Side-chain replacements in a minibinder against an acyl-CoA thioesterase

A phenylalanine on a target helix lies at the centre of this site, flanked by a loop and by a strand available for backbone pairing. The target is an acyl-CoA thioesterase from unclassified Acidobacteriota, and its partner is an 87-residue minibinder. Every structure and binding effect described here is computed rather than measured.

Target sequence: MPREHRLTRRVQFYETDVAGIVHFSWFFRYMEEAEHALWREAGLSIHPPDAEIGWPRVGAACEFHEALLFEQEFEVAIRITDITPRTISYACDMTQNGRRIATGTMKIACVRKSREGMRSIQIPADIAARFSS

Starting binder: NKEPKKLVFKLYTKYIGGKKKWDAEKIFIKNEENLRMVIAFVPPSATYTVREDGEDYVVVVIFNTEEERMEYLFKVYLYDMDKKEAQ

Predicted structure:
Amino acid sequence: MPREHRLTRRVQFYETDVAGIVHFSWFFRYMEEAEHALWREAGLSIHPPDAEIGWPRVGAACEFHEALLFEQEFEVAIRITDITPRTISYACDMTQNGRRIATGTMKIACVRKSREGMRSIQIPADIAARFSS
Amino acid sequence: NKEPKKLVFKLYTKYIGGKKKWDAEKIFIKNEENLRMVIAFVPPSATYTVREDGEDYVVVVIFNTEEERMEYLFKVYLYDMDKKEAQ
Repeated sequence: MPREHRLTRRVQFYETDVAGIVHFSWFFRYMEEAEHALWREAGLSIHPPDAEIGWPRVGAACEFHEALLFEQEFEVAIRITDITPRTISYACDMTQNGRRIATGTMKIACVRKSREGMRSIQIPADIAARFSS
Repeated sequence: NKEPKKLVFKLYTKYIGGKKKWDAEKIFIKNEENLRMVIAFVPPSATYTVREDGEDYVVVVIFNTEEERMEYLFKVYLYDMDKKEAQ
């Protein structure tokens, strides 16, 4: 069962700004794309239609080492670092040709969605089992 | 090669007094000029705190909107990238 995934990506023009570099907010989006790919590899969708369970991001962090430019290719490696009864945590490494571009972490929480809001719940056993190794 | 300078953004969404707020925490190696600039970028509508953590300054800014947070963080990010280029 997958605990890690590697995504290859190319910088698109709309990800850059007048400074000619990728806007920092895209690094968080690259990590989220890698998270979604990891879930797909596990045979899951993180947000299936009509789901009663949600996975809000409760924390994210990124350390920036080098800029990325339009048309550059790079890799996002994501791995699960911890699974608690209610949360999943990840570490990410974003690299280009062996050079470290950025590193990051993310944490999501399992909630039940309702008309009145969201309530923290334990991760369903069948979902947790998909990430067991 | 010089060791790359540290810049970390930690992003949270909180509810304070029933209102949604956007927190950004910036962690960077102690440097008084950089601290002055990180504070100078804070918009008048936001509040901030500064603390020391070992070799780092930690600046936390609480914004009323996500747009203000993103605009602020981009100024800090560009400043940091410009400093790295000038090395």

The binder's first strand pairs with the target strand through backbone hydrogen bonds from L7, F9 and L11 to target F64, C62 and A60. Its second helix covers target I21 and the central phenylalanine, F24. Each mutant is made from, and compared with, the parent sequence, meaning the best design so far. Residues belong to the binder unless assigned to the target.

M70D+F74Q changes two second-helix residues: M70 rests on target F24, and F74 on target D17, H23 and F24. Owing to these replacements, the predicted complex strengthens greatly, and both are kept. The new residues retain those neighbours, and Q74 adds hydrogen bonds to target D17 and the backbone of target F24. An amide probably satisfies these polar groups as a phenyl ring cannot, although D70 may also contribute.

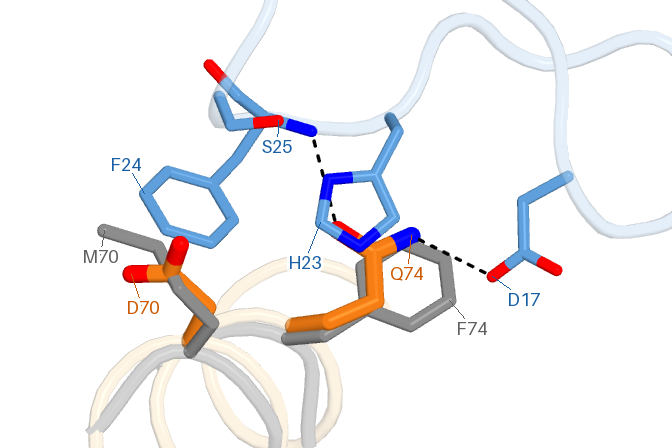
M70D+F74Q with target D17, H23, F24 and S25, showing old side chains in gray, new ones in orange and target residues in blue. In every panel, a dashed line is a polar contact in that particular model; some don't hold up in repeat predictions, and the text doesn't count them.

Q74N+Y77L shortens that amide and replaces a tyrosine lying against target F24 and F64. Once this pair is introduced, the modelled interaction is severely undermined. The binder cannot be placed reliably, so its contacts are unknown. Asparagine may fall short of the hydrogen-bond partners, and leucine may cover the aromatic surface poorly.

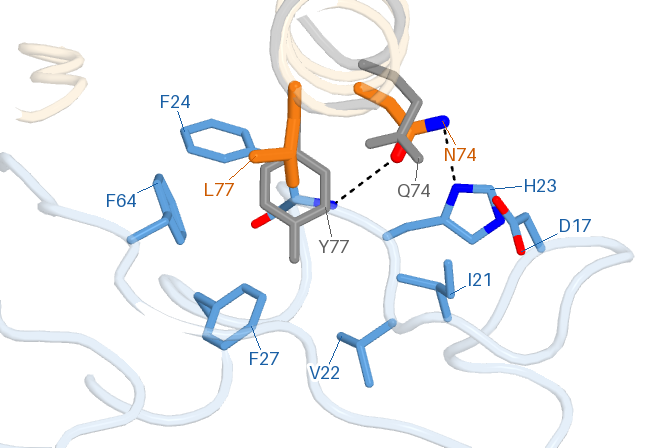
Q74N+Y77L with target residues including D17, H23, F24 and F64.

F9V+Y77F alters two rings that both contact target F24 and F64. In the binder, this combination weakens predicted binding substantially. V9 keeps its backbone bond and its contact with target F64 but loses target F24. F77 adds target I21 and F27, and M81 reaches target E66. These gains apparently cannot offset losing the ring at position 9, the hydroxyl at 77, or both.

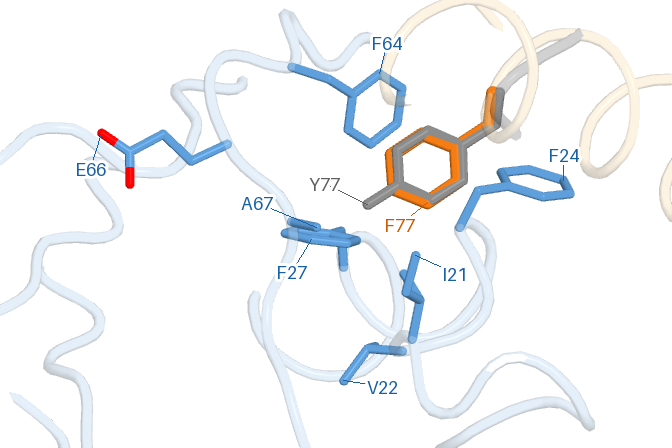
Y77F with target residues including I21, F24, F27 and F64.

Q74R+Y77R puts arginines in place of the glutamine bonded to target D17 and the tyrosine on target F24 and F64. The pair is of interest because it sharply impairs computed binding. No dependable bound arrangement emerges. Although target D17 is acidic, two long cations are probably hard to accommodate against this largely nonpolar patch.

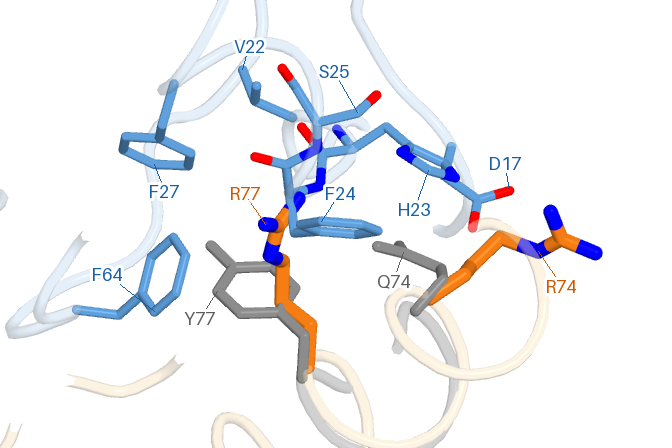
Q74R+Y77R laid onto the parent's pose, with target residues including D17, F24 and F64.

K26V replaces a second-strand lysine that has no lasting target contact. On assessment, it appears to help predicted binding, and it is carried forward. V26 also stays off the target, but Y77, L78 and M81 settle against target I21. Valine favors strands and may steady the fold that presents the helix.

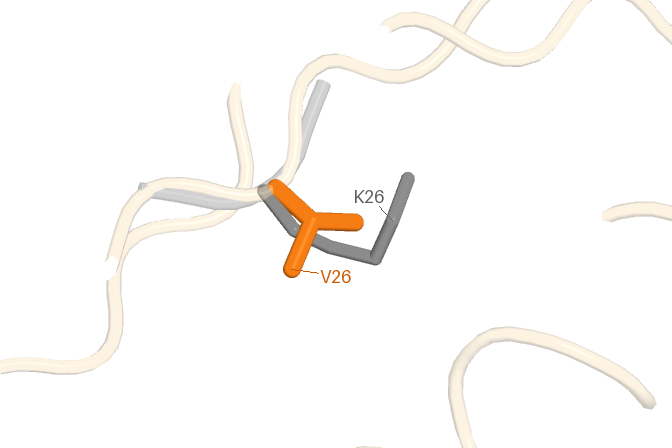
K26V, with no target residue near enough to draw.

V59I enlarges a fourth-strand residue outside the interface. Swapped into the parent sequence, it scarcely alters expected binding and is not kept. I59 likewise makes no steady target contact, and the fold seems to tolerate the extra carbon.

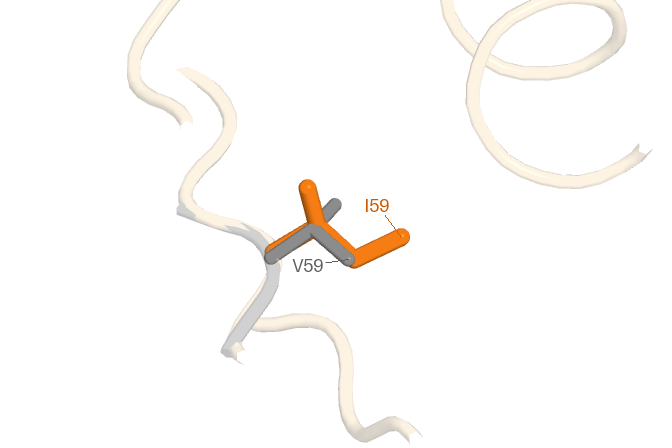
V59I, with no target residue within drawing range.

L7V+L11I introduces beta-branched residues where the leucines contact target F64 and F28, respectively. Owing to the pair, the modelled complex weakens. Both backbone bonds survive, I11 still meets target F28, and K6 gains target E63 and H65. V7, however, loses its side-chain packing against target F64, suggesting that valine is too short, though an effect of I11 cannot be excluded.

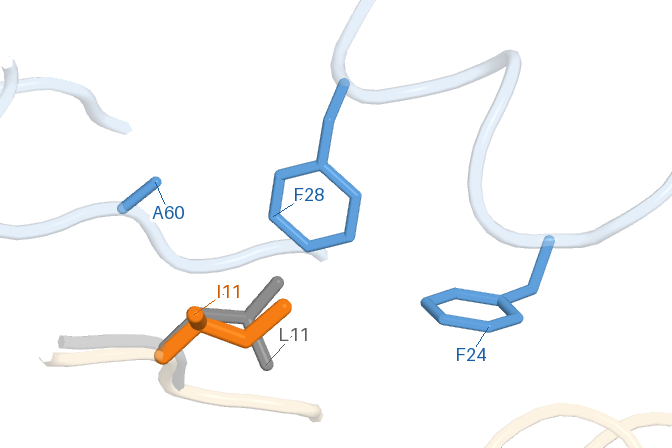
L11I with target F24, F28 and A60.

L7M+Y77F changes the leucine on target F64 and the tyrosine on target I21, F24 and F64. Once both are replaced, the predicted interaction is undermined. M7 holds the backbone bond but loses the packing, while F77 adds target F27 and K6 gains target E63 and H65. Flexible methionine may fit less snugly than leucine, or the missing hydroxyl may matter.

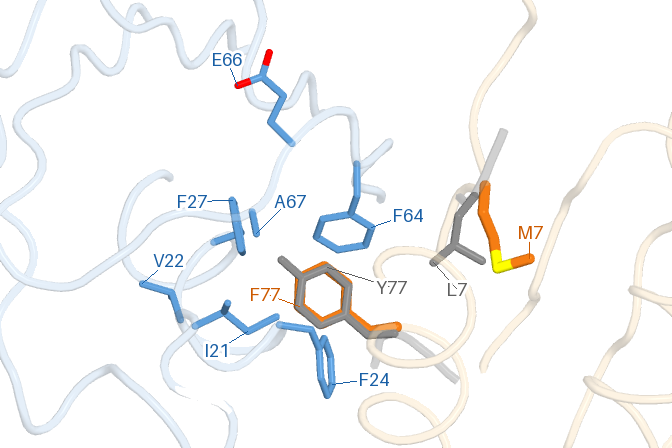
L7M+Y77F with target residues including I21, F24, F27 and F64.

L7F changes only the leucine that hydrogen-bonds to and leans on target F64. This replacement in the binder weakens computed binding. F7 merely grazes target C62, E63 and F64, and the backbone bond is lost, although K6 now meets target F64 and H65. The larger ring probably disturbs the strand pairing.

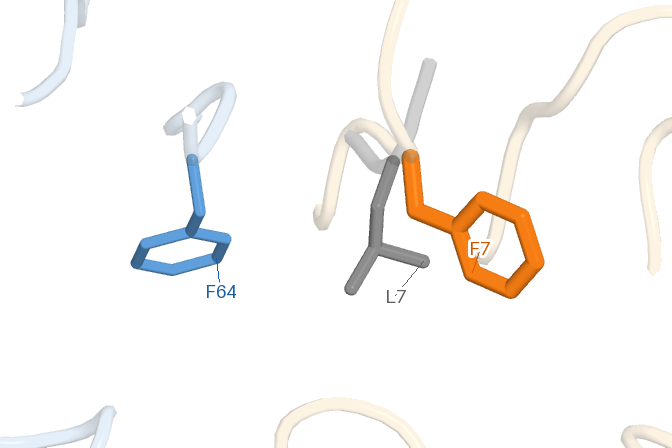
L7F beside target F64.

K6R+L7A alters a lysine that brushes target E63, together with the same leucine on target F64. The mutant merits attention because it impairs predicted binding. R6 lies against target F64 and H65, but A7 makes only glancing contacts and loses the backbone bond. With smaller, larger and more flexible residues all losing the packing, position 7 seems to need leucine's shape.

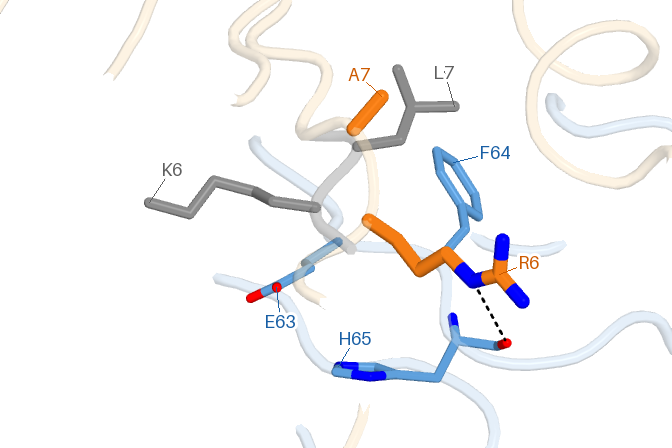
K6R+L7A with target E63, F64 and H65.

D23V+D82L removes aspartates from the second strand and second helix, neither in steady contact with the target. On evaluation, the pair appears to help modelled binding, and both enter the parent sequence. Neither new residue engages the target, and K84 loses a hydrogen bond to the backbone of target F64, so contacts do not explain the gain. Valine suits strands and leucine suits helices better than aspartate does, which may stabilize the binder.

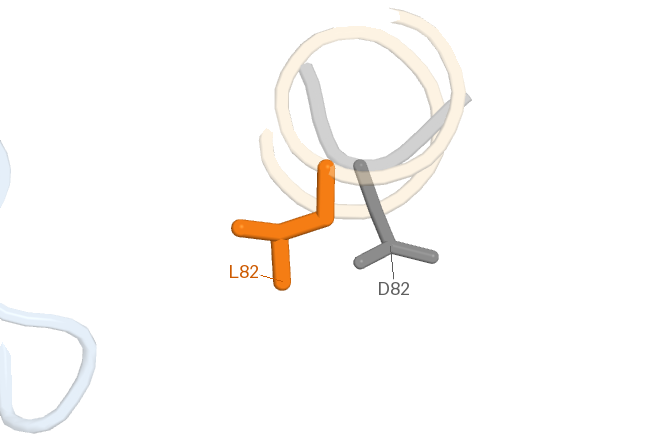
D82L, with no target residue close enough to show.

V8Y+F9Y places tyrosines where V8 meets target E63 and F9 meets target F24 and F64. Swapped into the parent sequence, they impair expected binding. Y8 spreads over target A61, C62 and E63, Y9 retains the old contacts, and K6 gains target E63. No lost contact accounts for the decline, though burying a hydroxyl among aromatic rings could be costly.

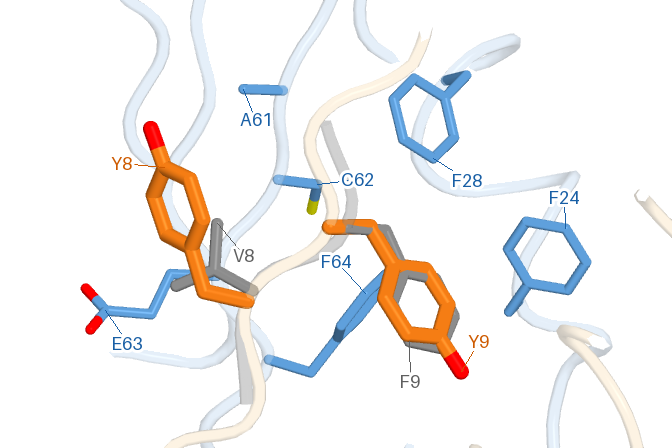
V8Y+F9Y with target F24, F28, A61, C62, E63 and F64.

K5F+E85M replaces a loop lysine that skims target H65 and a helix glutamate with no steady partner on the target. With these replacements, the predicted complex stays about as strong, and the parent sequence is retained. F5 finds no lasting contact, M85 reaches target I21, and K84 regains its bond to the backbone of target F64. These peripheral additions seem to count for little.

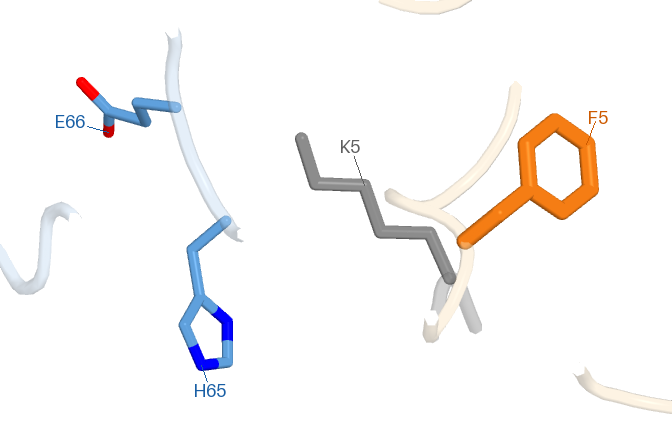
K5F with target H65 and E66.

K5F+D80L combines the same loop change near target H65 with replacement of a second-helix aspartate lacking steady target contact. Once both are made, the computed interaction is strengthened, and both are kept. F5 only brushes target F64, and L80 stays off the target. K84 gains a hydrogen bond to the backbone of target H65 and a salt bridge with target E66, while M81 leaves target I21 and F64. Leucine may favorably adjust the helix, but D80L is not tested alone.

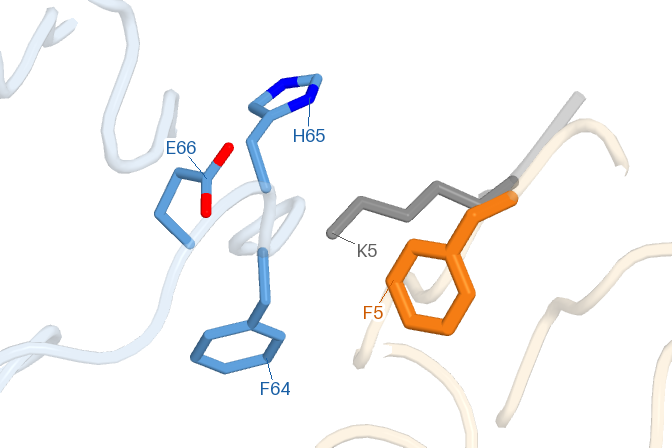
K5F with target F64, H65 and E66.

L78R+K84L exchanges the leucine on target I21 and the lysine bonded to target H65 and E66. In the binder, the pair leaves predicted binding about as it is and is not adopted. R78 forms a salt bridge with target D17 and contacts target A19, L84 only grazes target H65, and M81 regains target F64. One salt bridge may simply compensate for the other.

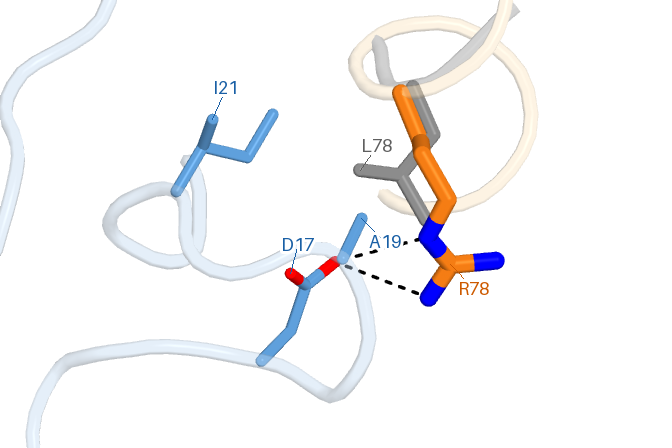
L78R with target D17, A19 and I21.

K6R+Y12E changes two first-strand residues in faint contact, K6 with target E63 and Y12 with target V58 and G59. Swapped into the parent sequence, they hardly alter modelled binding and are set aside. R6 and E12 remain marginal, which probably explains the tolerance, although L78 gains target D17 and M81 gains target F64.

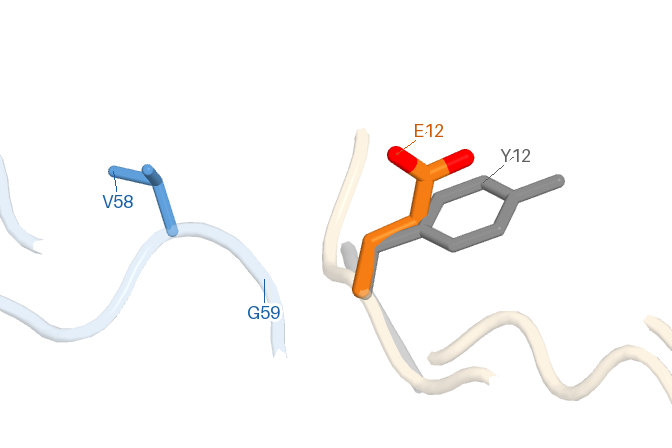
Y12E with target V58 and G59.

The best design carries K5F+D23V+K26V+M70D+F74Q+D80L+D82L. It is predicted to bind far better than the start, with a confidently modelled interface.

Final binder: NKEPFKLVFKLYTKYIGGKKKWVAEVIFIKNEENLRMVIAFVPPSATYTVREDGEDYVVVVIFNTEEERDEYLQKVYLYLMLKKEAQ

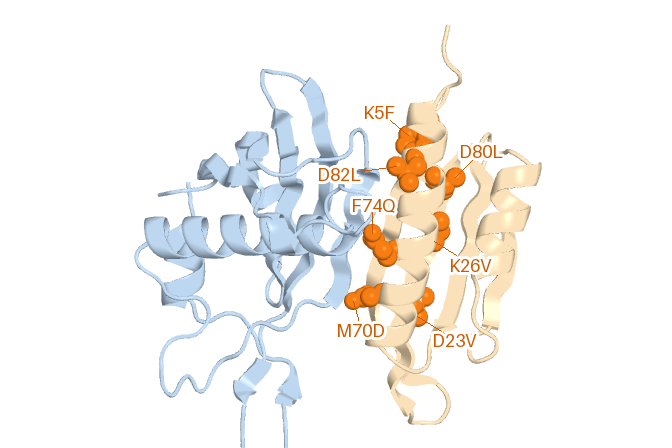
The final complex, with the target in pale blue, the binder in pale orange and side chains that differ from the start as orange spheres.

The predictions favor a binder that pairs a strand with target residues 60 to 64, placing L7 on target F64, F9 across target F24 and F64, and L11 on target F28. On the helix, they favor Q74 bonded to target D17 and the target F24 backbone, introduced together with D70, and an aromatic Y77 over target I21, F24 and F64. A peripheral salt bridge, such as K84 to target E66, is compatible with this core. Outside the interface, mutants that trade charged residues for strand-forming valine or helix-forming leucine fare well. The predictions argue against resizing L7 and, on evidence from paired replacements only, against shrinking or hydroxylating F9, shortening or charging Q74, and replacing Y77.